The target is the SH3 domain of human peripheral-type benzodiazepine receptor-associated protein 1.

Target sequence: ARIQVFLARYSYNPFEGPNENPEAELPLTAGEYIYIYGNMDEDGFFEGELMDGRRGLVPSNFVERVSD

Starting antibody Fv, numbered sequentially along each of its heavy (HC) and light (LC) chains: VH: EVQLLESGGGLVQPGGSLRLSCAASGFTLEFRSMSWVRQAPGKGLEWVSSIKAKDGSTYYADSVKGRFTISRDNSKNTLYLQMNSLRAEDTAVYYCARESSSSYLKNYPKRVWGQGTTVTVSS VL: QAVLTQPASLSASPGASASLTCTLRSGFSVGGYYIYWYQQKPGSPPQYLLRYKSDSNKQQGSGVPSRFSGSKDASANAGILLISGLQSEDEADYYCMIKDGNDYVFGGGTKLTVL

None of these binders has been made or tested; all structures and binding effects are predictions.

## Mutant 1

The predicted affinity conferred by three HC replacements, K to R at position 54, S to I at 102 and L to Q at 105, exceeds that of the starting design. HC R54 keeps a hydrogen bond to the target's R55 backbone and adds one to its E23 backbone, as arginine's several donors allow. HC I102 gives up a hydrogen bond to target Y12 but rests against P18. HC Q105 trades packing against target G44, F45 and P59 for a hydrogen bond to S60. No replacement can be credited alone, and all three enter the running best.

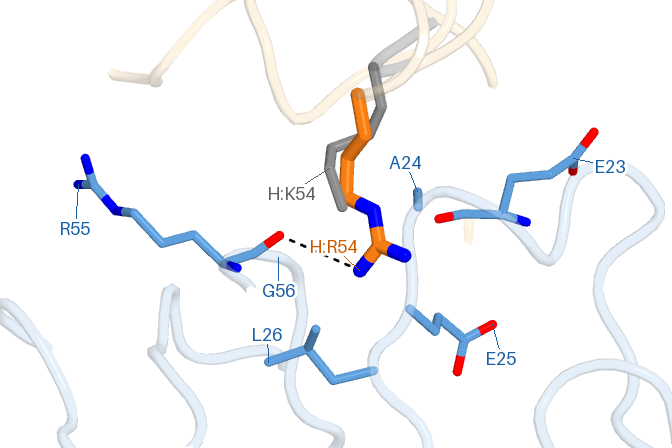
HC K to R at position 54 near target E23 and R55, with the old side chain gray, the new one orange and target residues blue. These views use one predicted model apiece and draw its polar contacts as dashes; the text goes by what most predictions agree on, which may be fewer bonds.

## Mutant 2

Grafting Y to N at HC position 104 and R to L at LC framework position 51 onto the running best loosens its modelled grip. The smaller HC N104 still meets target P18 and F62 but loses Y12 and N61, while LC L51 cannot keep arginine's hydrogen bond to the target's P18 backbone. Either loss could be responsible, and neither replacement is kept.

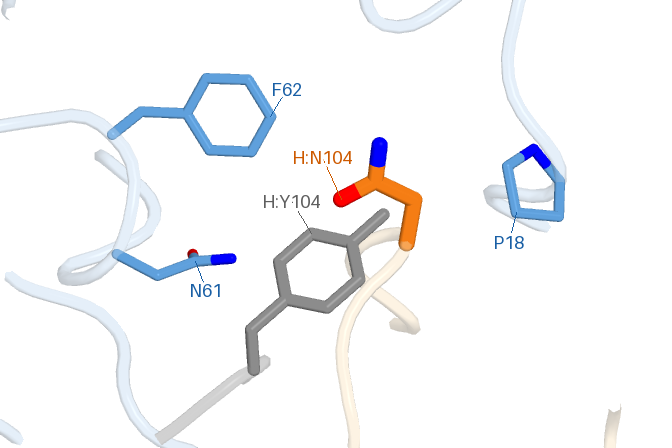
HC Y to N at position 104 near target P18, N61 and F62, with the old binder laid onto the new pose.

## Mutant 3

Changing E to A at HC position 99 and Y to M at 104 leaves the antibody a weaker predicted binder. Alanine gives up a hydrogen bond to target N21. Methionine settles against target F45, P59 and N61, abandoning Y12, P18 and F62, whose rings may prefer an aromatic partner. Mutant 1 remains the running best.

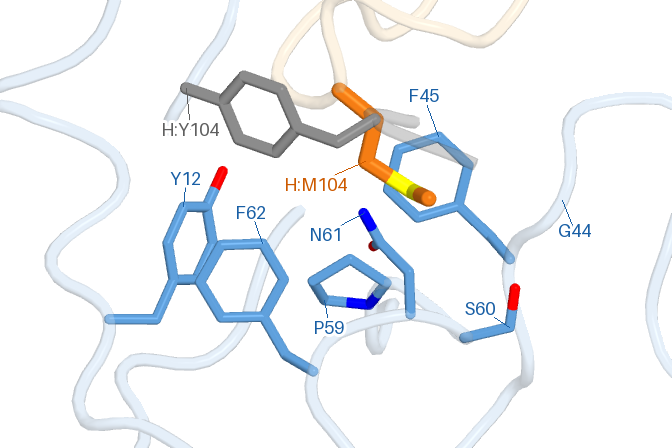
HC Y to M at position 104 among target Y12, F45, P59, N61 and F62.

## Mutant 4

Modelling places the HC combination of I to S at position 102, Q to P at 105 and K to G at 106 below the running best. The original CDR-H3 residues touch target P18, N19, S60, N61 and D43, but the mutant has no reliable placement to compare. Since serine is accommodated at HC 102 in the starting design, rigid proline or flexible glycine may be disturbing the loop. All three are discarded.

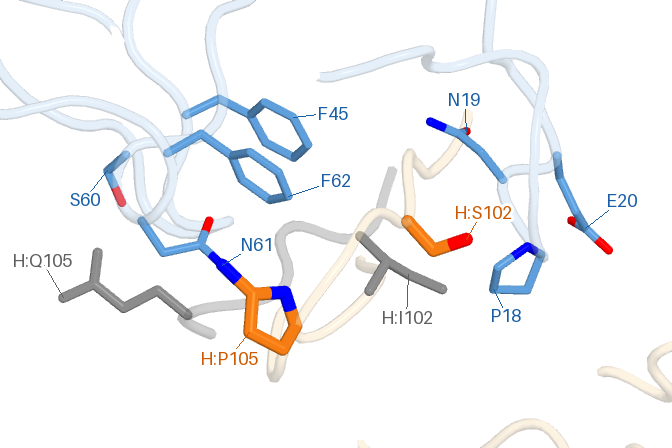
HC I to S at position 102 and Q to P at 105, with target P18, N19, S60 and N61.

## Mutant 5

The computed affinity conferred by K to R at HC position 52 and R to E at 54 trails far behind that of the running best. Beforehand, HC K52 forms a salt bridge with target E23, and HC R54 bonds to the target backbone; afterwards, the binding geometry is uncertain. Glutamate cannot donate those hydrogen bonds and brings negative charge near target E23, making it the likelier cause. The pair is dropped.

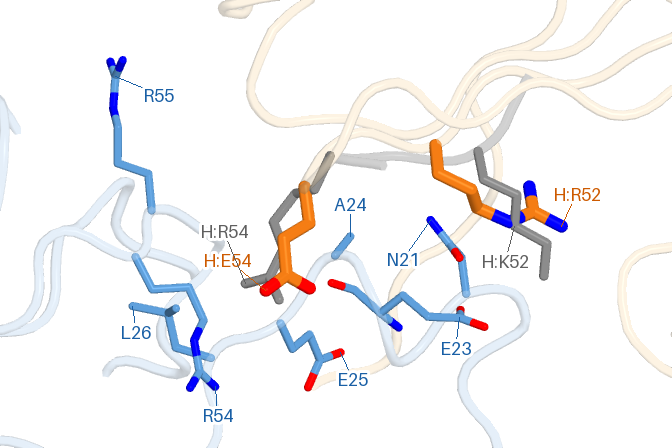
HC R to E at position 54 and K to R at 52, with target N21, E23 and R55.

## Mutant 6

Grafting K to F at HC position 106 and K to R at 110 onto the running best improves its predicted grip. Where HC K106 lies against target D43, phenylalanine covers G44, F45, P59 and N61, plausibly burying a largely nonpolar patch. HC R110 only grazes target E42 and D43, losing lysine's salt bridge to E42. The whole binder also shifts, so the gain cannot be assigned to one contact. Both replacements carry forward.

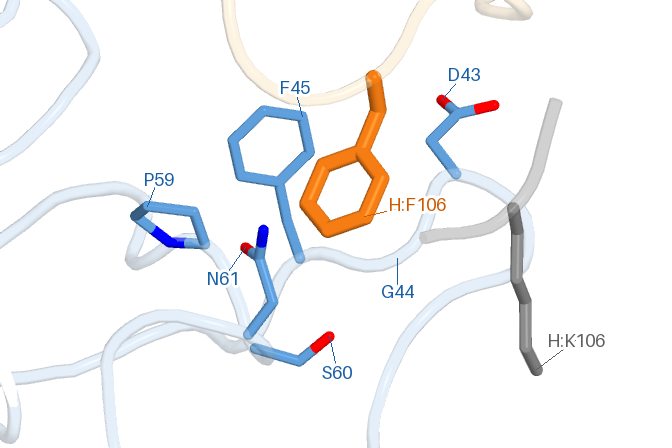
HC K to F at position 106 near target G44, F45, P59 and N61, with the old binder laid onto the new pose.

## Mutant 7

Changing S to L at HC position 33 and N to L at LC position 57 makes the antibody a stronger predicted binder. HC L33 loses serine's hydrogen bond to target N21, and LC 57 has no lasting target contact in either form, so the local contacts do not explain the result. Elsewhere, HC R32 regains contact with target L57, and the HC S101 backbone bonds to target D43. This mutant becomes the running best.

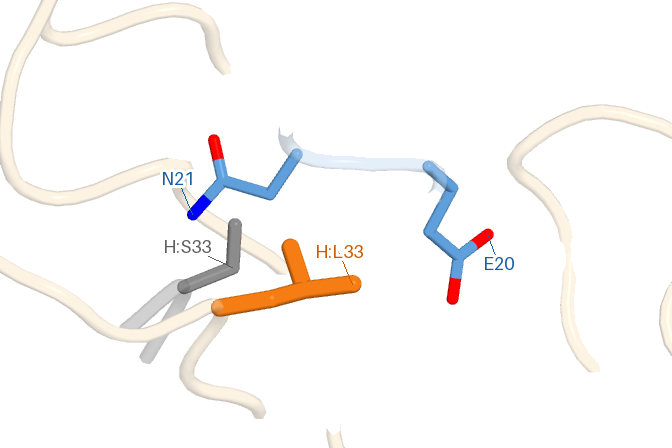
HC S to L at position 33 beside target E20 and N21.

## Mutant 8

Prediction places the HC set of K to R at position 52, D to S at 55 and F to G at 106 far below the running best. The CDR-H2 changes look helpful: HC R52 adds a salt bridge to target E23, and HC S55 removes a negative charge near it. However, HC G106 loses contact with target G44, and HC R32 loses its salt bridge to target D43. Glycine may loosen CDR-H3 enough to outweigh the better charge pairing. None is retained.

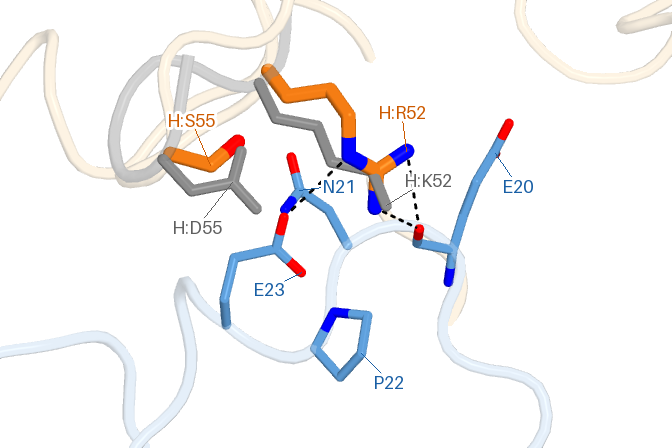
HC K to R at position 52 and D to S at 55, with target E20, N21 and E23.

## Mutant 9

The expected affinity with R to M at HC position 32, L to N at 33 and R to L at 54 falls far short of that of the running best. No dependable binding arrangement emerges. Methionine cannot reproduce the salt bridges from HC R32 to target D41 and D43, nor can leucine's side chain bond to the target's E23 and R55 backbones. Losing both arginines probably matters most, and mutant 7 stands.

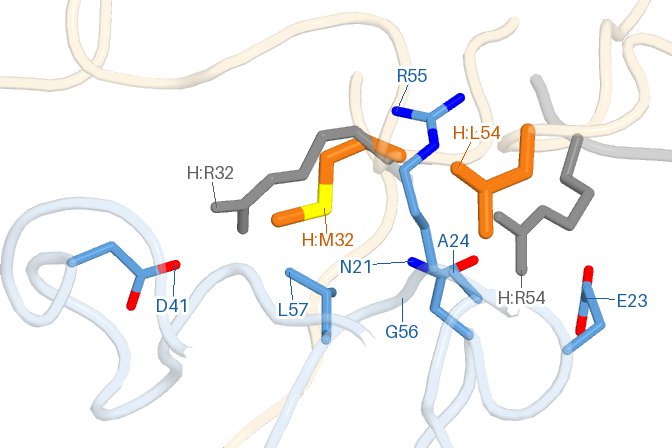
HC R to L at position 54 and R to M at 32, with target E23, D41, R55 and L57.

## Mutant 10

Grafting K to H at HC position 52 and S to Y at 101 onto the running best loosens its computed grip. HC Y101 spreads across target N19, N21, A24, E25, F45 and L57. Yet HC H52 lacks lysine's hydrogen bond to the target's E20 backbone, and the salt bridge from HC R32 to target D43 disappears. The tyrosine may gain its contacts at its neighbours' expense. Neither replacement is kept.

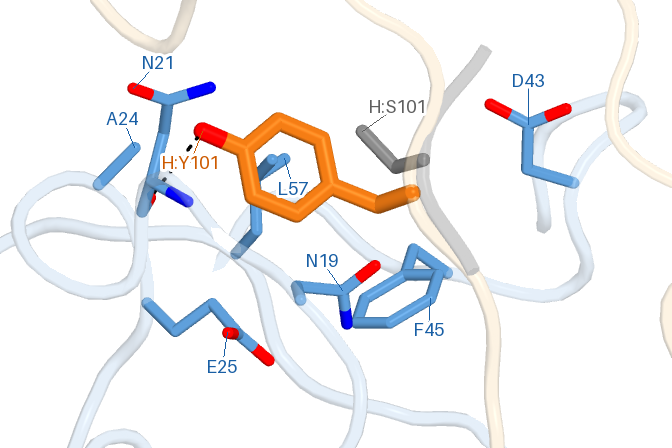
HC S to Y at position 101 among target N19, N21, E25, F45 and L57.

## Mutant 11

Changing K to S at HC position 52 and Q to F at 105 leaves a much weaker predicted binder. HC S52 loses target E20 and N21 and only brushes E23, whereas HC F105 touches target N61 just as glutamine does. This suggests that reach matters at HC 52, although a cost from phenylalanine cannot be excluded. The running best is unchanged.

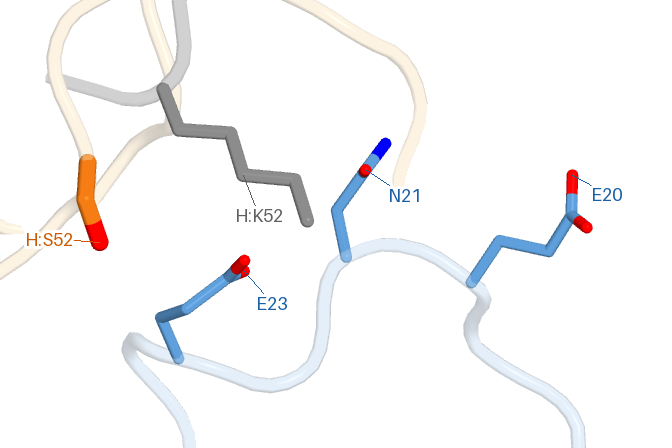
HC K to S at position 52 near target E20, N21 and E23.

## Mutant 12

Modelling puts R to H at HC position 32, L to R at 33 and R to N at 110 far below the running best. The antibody cannot be positioned with confidence. Shorter, largely neutral side chains replace the arginines that pair with target D41, D43 and E42, the last now bridged by HC R110 in the running best. A new arginine at HC 33 apparently cannot compensate, and the set is discarded.

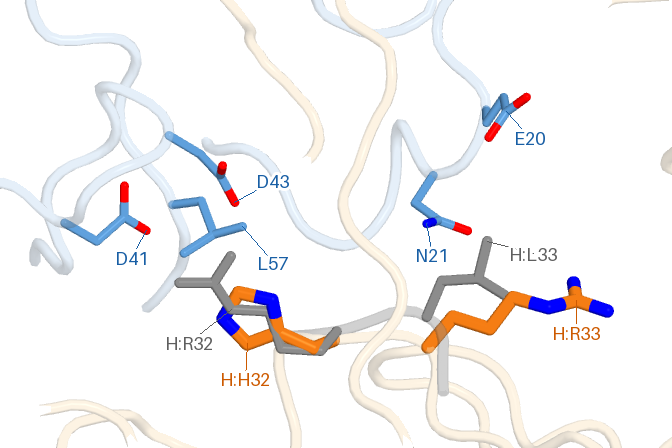
HC R to H at position 32 and L to R at 33, with target N21, D41, D43 and L57.

## Mutant 13

The predicted affinity conferred by F to I at HC position 31, R to F at 32 and Y to T at 108 trails that of the running best by a wide margin. The new contacts are too uncertain to read. Originally, HC F31 lies across target E47, R55, G56 and L57, while HC Y108 scarcely reaches the target. Removal of HC R32 and its salt bridges is again a likely cause, though not an isolated one. All three are dropped.

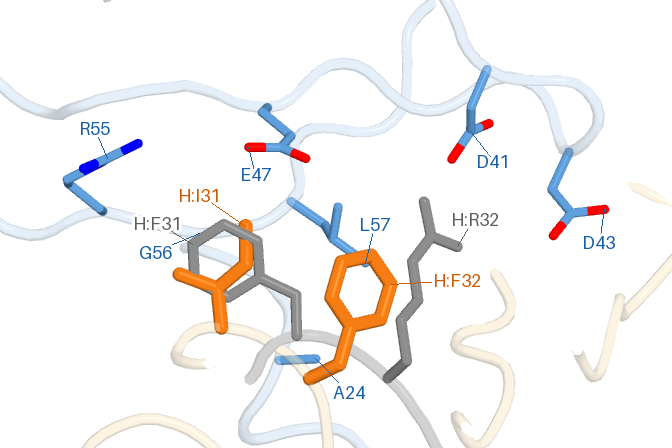
HC F to I at position 31 and R to F at 32, with target D41, D43, E47 and L57.

## Mutant 14

Grafting K to R at HC position 52 and I to V at 102 onto the running best leaves its modelled grip about the same. HC R52 preserves the hydrogen bond to the target's E20 backbone, and HC V102 still touches target P18 and bonds through its backbone to N19. Arginine's apparent tolerance here suggests that the accompanying replacements drive the losses in mutants 5 and 8. With no clear gain, neither is adopted.

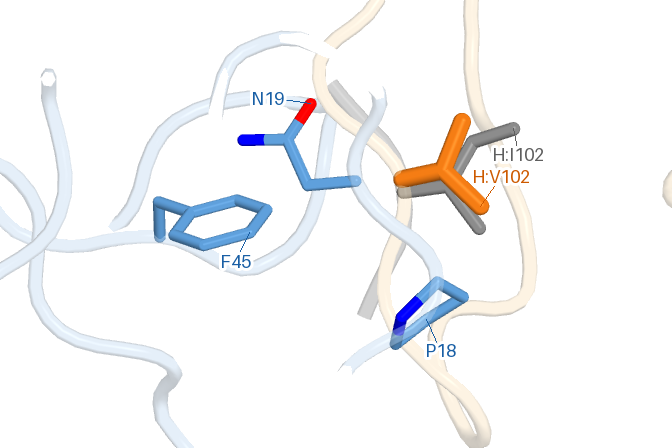
HC I to V at position 102 near target P18, N19 and F45.

## The resulting design

Mutant 7 is the best overall, with far better predicted binding than the start and a moderately confident modelled interface. It carries HC L33, R54, I102, Q105, F106 and R110, together with LC L57.

Final sequence: VH: EVQLLESGGGLVQPGGSLRLSCAASGFTLEFRLMSWVRQAPGKGLEWVSSIKARDGSTYYADSVKGRFTISRDNSKNTLYLQMNSLRAEDTAVYYCARESSISYQFNYPRRVWGQGTTVTVSS VL: QAVLTQPASLSASPGASASLTCTLRSGFSVGGYYIYWYQQKPGSPPQYLLRYKSDSLKQQGSGVPSRFSGSKDASANAGILLISGLQSEDEADYYCMIKDGNDYVFGGGTKLTVL

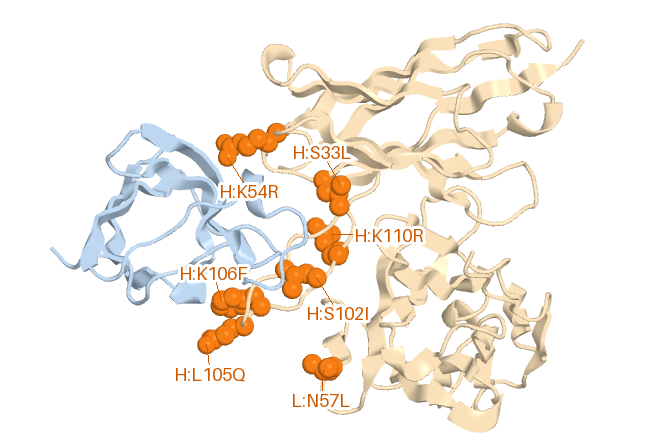
The final complex, with the target pale blue, the binder pale orange and side chains that differ from the start as orange spheres.

The predictions favor long, positive side chains facing this acidic target. HC R32 pairs with target D41 and D43, HC R110 with target E42, and LC K99 with target E20. Lysine or arginine at HC 52 and arginine at HC 54 supply hydrogen bonds to the target backbone.

For packing, they favor aromatic residues at HC 31 against target L57, at HC 104 against target Y12, P18 and F62, and at HC 106 near target G44. Isoleucine or valine at HC 102 suits target P18, and glutamine at HC 105 fits beside target N61.

They disfavor mutants that remove the positive charge at HC 32, 52 or 54, take the ring from HC 104, or introduce tyrosine at HC 101, proline at HC 105 or glycine at HC 106. Because every mutant combines replacements, each preference remains an inference, but preserving the salt bridges and backbone hydrogen bonds around HC 32, 52 and 54 appears safer than simply adding contacts.